The target is a protein from an unclassified Herbaspirillum, annotated as a vesicle formation protein. The sequence shown may be a single domain of it.

Target sequence: MNKLIHQFVRINRLGLLLLAAGLAPAYAQADICADLRAIQAQSGNHFDGWKKDQVEEGARRQFSSSFLLDGASSCVIGGNSTHYSCVWQLASPTELRRAYARMVEQVKACPALSKDLPAILNEQPQERTQGGLRQSMEITGFDFADAEVTVLVGRLEVSGGTPAQSSNQLRFSFARSGAAAR

Starting binder, a 126-residue nanobody: EVQLLESGGGLVQAGDSLRLSCAASGRTKGVDGMGWFRQAPGKEREFVAAIDVRDDSTYYADSVKGRFTISRDNAKNTVYLQMNSLKPEDTAIYYCAAQYQMSYGGIDSPLYYDYWGQGTQVTVSS

Here is the predicted structure of the unmutated complex.
């Protein structure tokens, strides 16, 4: 877990830093459009081409995915094969907030999942303290109504507790609405 | 944002039943799961029960299996916790919570619930 967090941060930062040779925003392209098209295509087959080992997280049953978004710590297929979700572990809240903002803009720039532009909802960041843990959360949703798909991009910062702990997660979710579960 | 409002708490005697409700509003379309957690004074928040909103699969802590039942109504914006055979150790503030993104921490970890209600007090006297 911790090694993947540092690996993701370094990959993303190095990719951005390698823009020095007369580079444009195209070098920062996490080619999310190609990824979204691949996810959408595989969703039509309940992600069967990507299912690996079945895993159990708490009480839920999920499959690990052979297809990973760039730098993700892991990706899973859940929601009875209607969801594809990934998580990244980031080293700091500052790096997480930058990664979150970048992924939101990348998804905005790729409306190719449907003929119409998605409905975009960005909620005000929420700050909460529960059970001795401070949480900071923000979610941007992309609702592609005619394709019956929802994409979520989120950040979750957790700190505090006994013993003291810190977690900075970027989250991505692709879900088919109303699809038959399997 | 998703807002959660619990109701139905109160004071009851051991052996009694009580039903909690949690009404969800706002951006509920992306909610994948809803659950109940509880916190007694001086203790950590603990998992009670949860329901996956896509297929209505239900999950329970061992301490409440057979006594508590989680369910959803037809509108699917409200979840219920039916609590039967209540014991004094069930005394706690009960919180409704919602998972908005697919959770990696599982349905029984409070760390992976994105939205929380204010809580409702349940007190079971001996």
């Amino acid at each position: 877990m911790n090694k993947l967090i540092h690996q993701f941060v370094r990959i993303n930062r190095l990719g951005l830093l390698l823009l020095a040779a007369g580079l444009a925003p195209a070098y920062a392209q996490a080619d999310i459009c190609a990824d979204l098209r691949a996810i959408q295509a595989q969703s039509g087959n309940h992600f069967d081409g990507w299912k690996k080992d079945q895993v159990e997280e708490g009480a839920r049953r999920q499959f690990s995915s052979s297809f990973l978004l760039d730098g993700a710590s892991s990706c899973v297929i859940g929601g009875n094969s209607t969801h594809y979700s990934c998580v990244w572990q980031l080293a700091s809240p500052t790096e997480l907030r930058r990664a979150y903002a970048r992924m939101v803009e990348q998804v905005k720039a790729c409306p190719a999942l449907s003929k119409d532009l998605p409905a975009i909802l960005n909620e005000q960041p929420q700050e909460r303290t529960q059970g001795g843990l401070r949480q900071s959360m923000e979610i941007t949703g992309f609702d592609f109504a005619d394709a019956e798909v929802t994409v979520l991009v989120g950040r979750l910062e957790v700190s505090g507790g006994t013993p003291a702990q810190s977690s900075n997660q970027l989250r991505f979710s692709f879900a088919r609405s109303g699809a038959a579960a399997r | 944002e998703v807002q959660l409002l619990e109701s139905g708490g109160g004071l009851v005697q051991a052996g009694d039943s009580l039903r909690l409700s949690c009404a969800a509003s706002g951006r509920t379309k992306g909610v994948d799961g809803m659950g109940w957690f509880r916190q007694a004074p001086g203790k950590e928040r603990e998992f009670v029960a949860a329901i996956d909103v896509r297929d209505d699969s239900t999950y329970y802590a061992d301490s409440v299996k057979g006594r508590f039942t989680i369910s959803r109504d037809n509108a699917k914006n409200t979840v219920y916790l039916q609590m039967n055979s209540l014991k004094p150790e069930d005394t706690a503030i009960y919180y409704c919570a919602a998972q908005y993104q697919m959770s990696y921490g599982g349905i029984d970890s409070p760390l992976y619930y994105d939205y929380w209600g204010q809580g409702t007090q349940v007190t079971v006297s001996s």

Numbering is sequential along each chain and follows no antibody scheme. The site consists mainly of strands, bearing target residues H83, S85, I139, L152 and R171, with R60 and E123 in loops. All structures and binding effects here are computed predictions, which only experiment could confirm. Each mutant is compared with the template, the best design up to that point.

## Y104F, P110T and Y113F

This triple mutant in CDR3 scores below the template. Binder Y104 originally lies against target residues S74 to V76 and S85 to V87, hydrogen bonding to their backbone, while P110 and Y113 only graze target Q135. The mutant cannot be placed reliably. Loss of the Y104 hydroxyl is a plausible cause, but it is not tested alone.

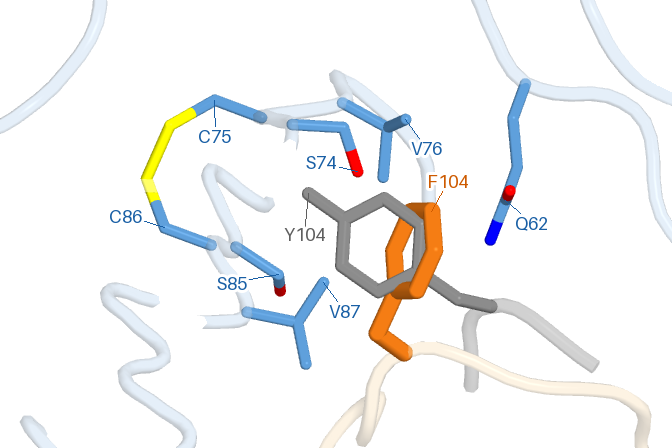
The Y104F substitution near target S74 to V76 and S85 to V87, with the old side chain gray, the new one orange and target residues blue. Throughout, dashed lines are the polar contacts of just the one model drawn; only those that persist from model to model count as bonds in the text.

## Y104K

Lysine at binder position 104 also scores below the template, again without a dependable pose. In this arrangement, a flexible, charged side chain appears to be a poor replacement for a ring that both covers the target strands and bonds to their backbone.

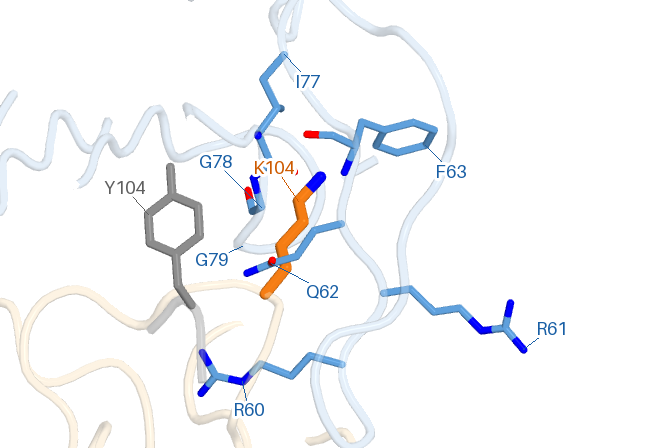
Y104K laid onto the template's pose, near target R60 to F63 and I77 to G79.

## Q101P and M102W

Together, Q101P and M102W score far above the template and are carried forward. Binder M102 had only marginal contacts, whereas W102 spreads across target I139, L152 to G154 and R171 to S173. Position 101 leaves target L152 and R171 for H83, and its backbone hydrogen bonds to S85 and S173.

The large indole probably suits this partly hydrophobic surface, and proline may steady the loop, though their contributions cannot be separated. Elsewhere, binder D32 gains a salt bridge to target R60, and binder Y104 withdraws from target S85.

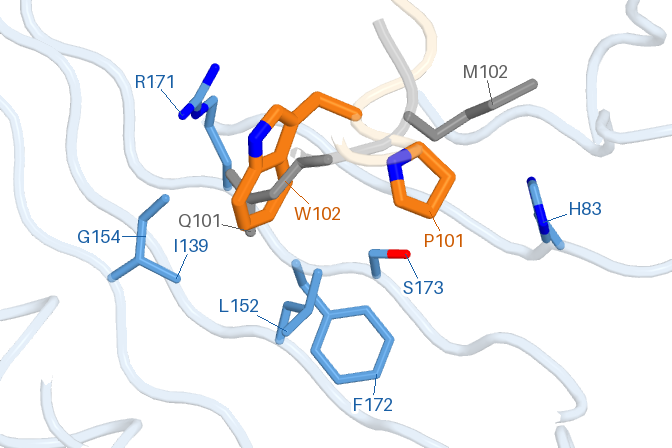
Q101P and M102W with target H83, I139, L152 and R171 to S173.

## V31L and D108T

The V31L, D108T mutant scores level with the template, which stays. Neither valine nor leucine at CDR1 position 31 makes a lasting target contact, and T108 gives up only a glancing touch on target G58. Little is at stake at either position in this pose.

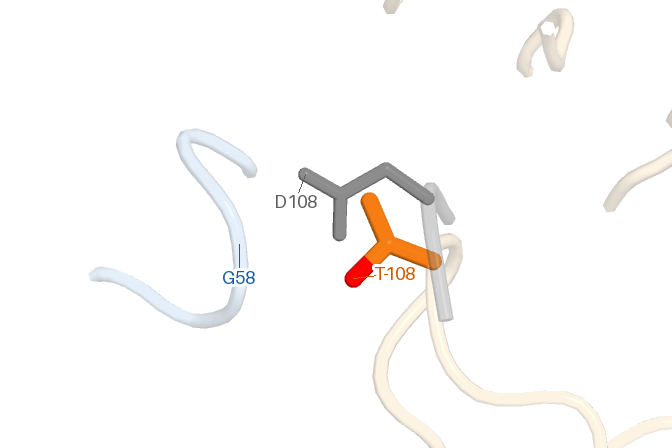
D108T beside target G58.

## Y100F, L111R and Y115F

These three substitutions score below the template. Binder Y100 and Y115 both hydrogen bond to target E123, which phenylalanine cannot do. F100 still rests against target I139 and L152, but F115 is left almost without contact. R111 replaces a loosely engaged leucine and forms a salt bridge with target E57. The lost hydroxyls may outweigh that new pair, although no single substitution can be blamed.

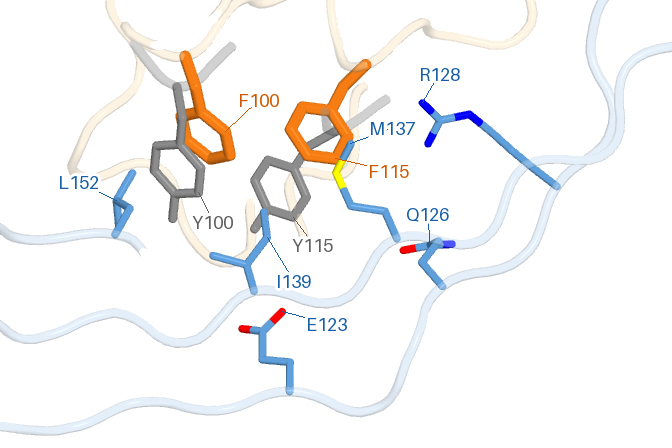
Y100F and Y115F near target E123, I139 and L152.

## R54K

With R54K in CDR2, the mutant scores on a par with the template and is not kept. Lysine preserves the hydrogen bond to the backbone of target R176 and trades arginine's contacts with target H83 for packing against G79. The guanidinium group seems dispensable.

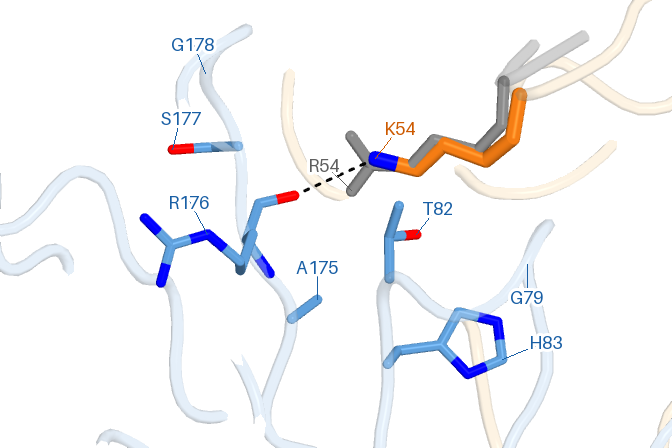
R54K among target G79, H83 and R176.

## R54G

Removing the same side chain altogether, in R54G, also leaves the score about even. The bonds to target H83 and R176 disappear, and glycine merely brushes N80. Taken with the lysine mutant, this suggests that binder position 54 adds little to predicted binding despite its hydrogen bonds.

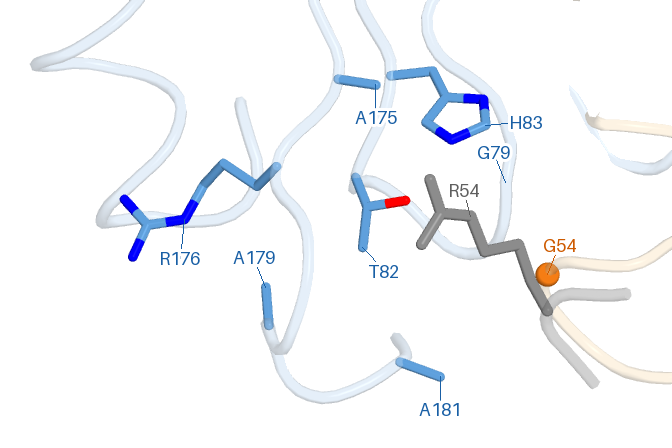
R54G near target T82, H83 and R176.

## Y100A and Y104G

This double mutant scores far below the template and has no reliable pose. Binder Y100 had covered target I139 and L152 and bonded to E123, which alanine is too short to do. Y104, in the present template, only skims target E57. Position 100 is therefore the likelier source of the loss.

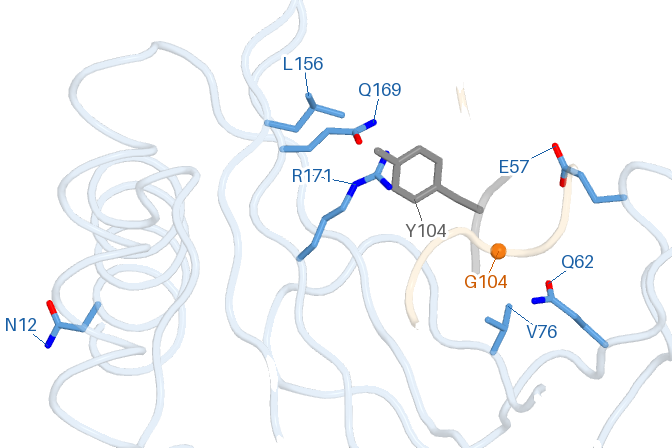
Y104G with target E57, Q62 and R171.

## Y100G

On its own, Y100G scores far below the template, and the complex again cannot be modelled with confidence. Stripping this one side chain is enough for a large loss. The ring probably shields hydrophobic target I139 and L152 beside binder W102, and glycine may also loosen CDR3.

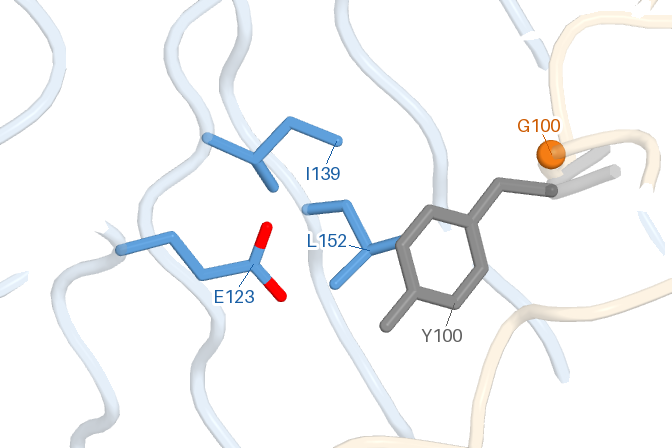
Y100G with target E123, I139 and L152.

## V31L, Y104G and G106D

The combination of V31L, Y104G and G106D scores above the template, and all three are carried forward. L31 still has no lasting contact, G104 lightly touches target Q62, and D106 settles against target G58, which glycine had only grazed. Binder S103 gains packing and a backbone hydrogen bond at target S85, while P101 loses its bond there.

Removing the tyrosine may let the loop sit differently on the strands, but no substitution is isolated. A residue that seemed important in the starting pose has become expendable after its neighbours changed.

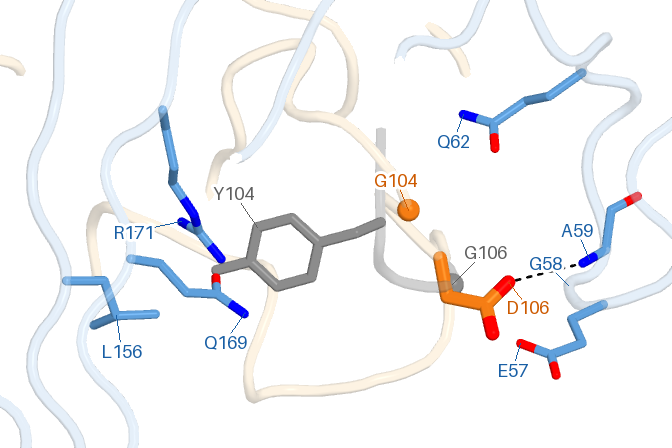
Y104G and G106D near target E57, G58 and Q62.

## S103P

S103P scores about the same as the template and is not adopted. Proline keeps serine's packing against target S85, C86 and V87 but loses the backbone hydrogen bond to S85, as might be expected of a residue with no amide hydrogen. A new bond from the backbone of binder G105 to target R60 may compensate.

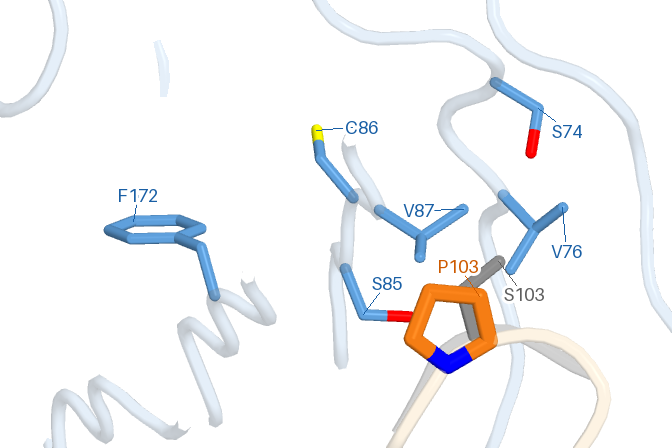
S103P against target S85, C86 and V87.

## W102R, G104I and D106F

This mutant scores far below the template, with no trustworthy pose. Arginine replaces the indole that covered target I139, L152 and R171 to S173, and would bring a positive charge close to R171. That is a likely penalty, but the bulkier I104 and F106 could also disturb the loop near target Q62 and G58.

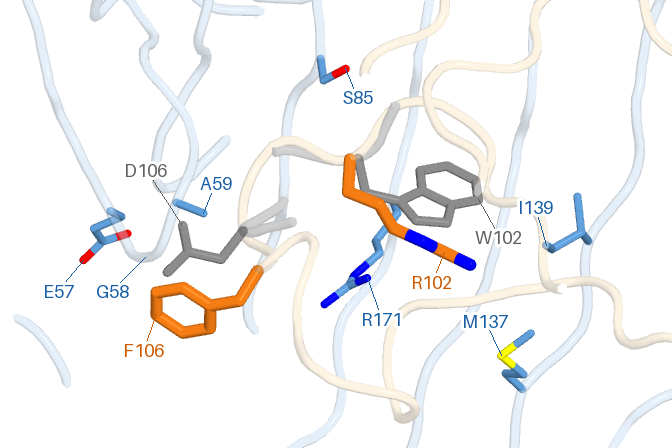
W102R and D106F with target G58, I139 and R171.

## Q99L, S103P and Y112D

The score is essentially unchanged by Q99L, S103P and Y112D, so the template stands. L99 cannot make glutamine's hydrogen bond to target R60, and D112 loses a faint contact with target R171. P103 lies against target V76 and S85 to V87. New contacts from binder L111 to target Q130 and Q135 may offset the losses.

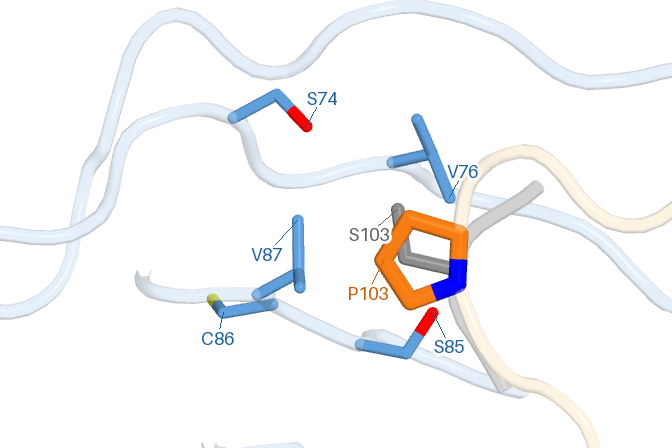
S103P with target V76 and S85 to V87.

## D52Y

In CDR2, D52Y scores level with the template and is set aside. The salt bridge to target R60 is lost, and tyrosine finds no lasting partner. Binder D32 and R54 gain contacts with target H83, which may balance the loss, or the bridge may simply be worth little.

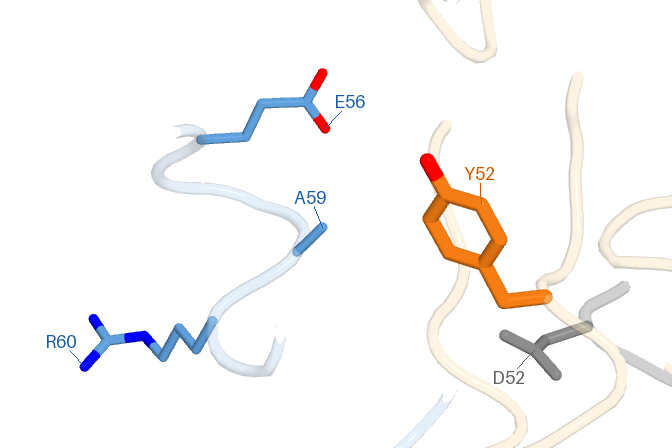
D52Y near target A59 and R60.

## G30A

The single substitution G30A in CDR1 scores above the template and is carried forward. Glycine made no persistent contact, whereas the alanine methyl group meets target T150. Binder R27 also gains a salt bridge to target E123 and packing against D143, and binder D32 regains contact with target H83. The methyl probably fills a small gap and may restrain the loop.

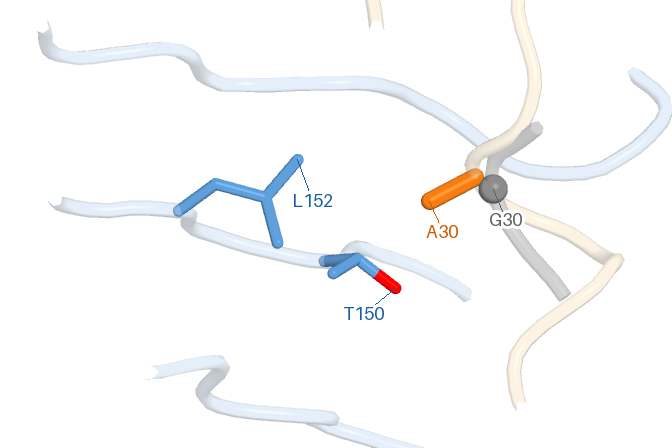
G30A beside target T150 and L152.

## D32E, I107Q and Y115R

Combined, D32E, I107Q and Y115R score below the template. The longer E32 keeps the salt bridge to target R60 and the hydrogen bond to H83, but loses its backbone bond to R60 and its packing against H83. Q107 touches R60 as isoleucine did, and R115 turns a hydrogen bond with target E123 into a salt bridge. Binder S103 loses contact with target C86 and V87. Poorer fit may be responsible, though the contacts single out no cause.

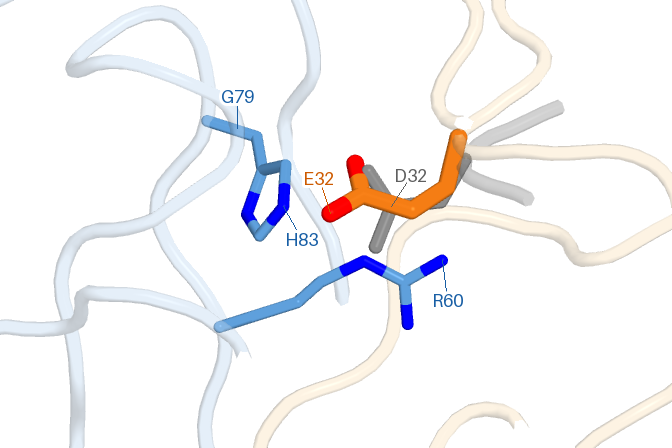
D32E with target R60, G79 and H83.

## D108T

Tested alone, D108T scores even with the template and is not retained. Binder D108 now forms a salt bridge with K3 in a target helix, and threonine makes no lasting contact in its place. This ion pair seems to contribute little, as is common for charges exposed to water.

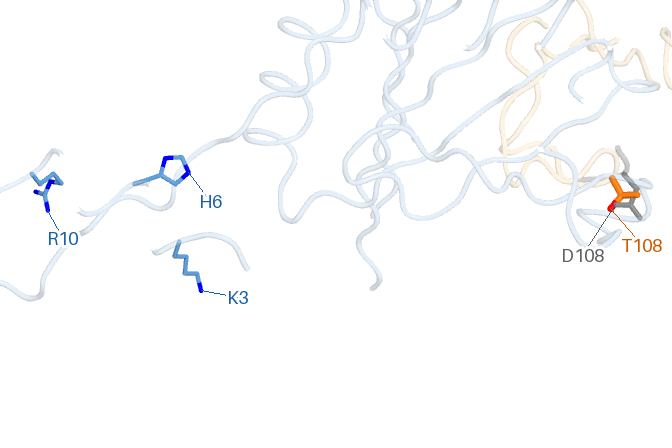
D108T near target K3, H6 and R10.

## D52Y and T58A

The D52Y, T58A mutant scores much like the template, which remains in place. This time Y52 lies against target R60 and hydrogen bonds to it, replacing the salt bridge. Binder position 58 has no steady contact before or after. Since Y52 is tolerated with or without touching R60, a negative charge here appears optional.

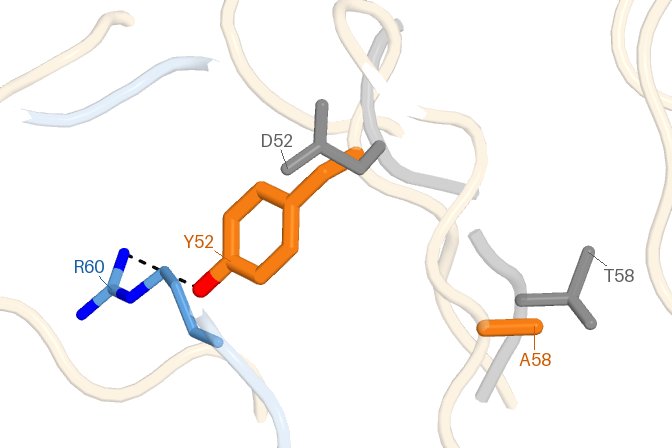
D52Y and T58A, with target R60.

## What the target asks of a binder

The best design is the template established by G30A. It carries G30A, V31L, Q101P, M102W, Y104G and G106D, scores far above the starting nanobody, and has a confidently predicted interface.

Final sequence: EVQLLESGGGLVQAGDSLRLSCAASGRTKALDGMGWFRQAPGKEREFVAAIDVRDDSTYYADSVKGRFTISRDNAKNTVYLQMNSLKPEDTAIYYCAAQYPWSGGDIDSPLYYDYWGQGTQVTVSS

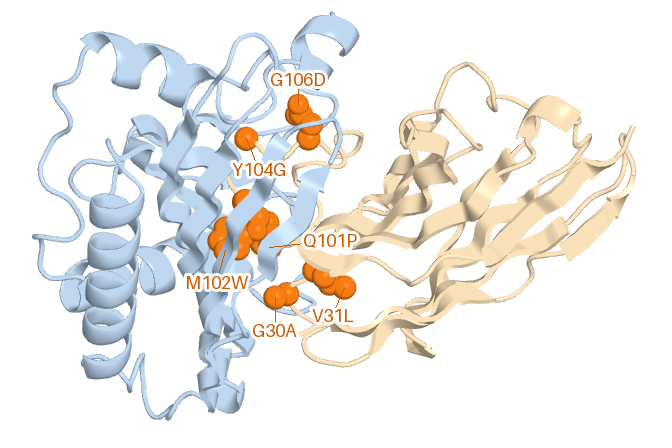
The final complex, with the target pale blue, the binder pale orange and side chains that differ from the start as orange spheres.

The predictions favor an aromatic core in CDR3, with binder Y100 and W102 covering target I139 and L152 and the tryptophan extending to R171 through S173. Between them, P101 meets target H83 and bonds to S173 through its backbone. Serine or proline suits position 103, against target S85 to V87, and the best design follows it with G104 and D106. In CDR1, alanine is preferred to glycine at position 30, beside target T150.

Around this core, the predictions favor keeping binder D32 at target R60 and H83, and Y115 at target E123, although both are changed only alongside other residues. Binder positions 52, 54 and 108 tolerate the loss of polar contacts, and mutants that introduce a salt bridge at 111 or 115 bring no gain. The changes to avoid most are shrinking Y100 and, on less direct evidence, replacing W102 with a positive charge or adding bulk at 104 and 106.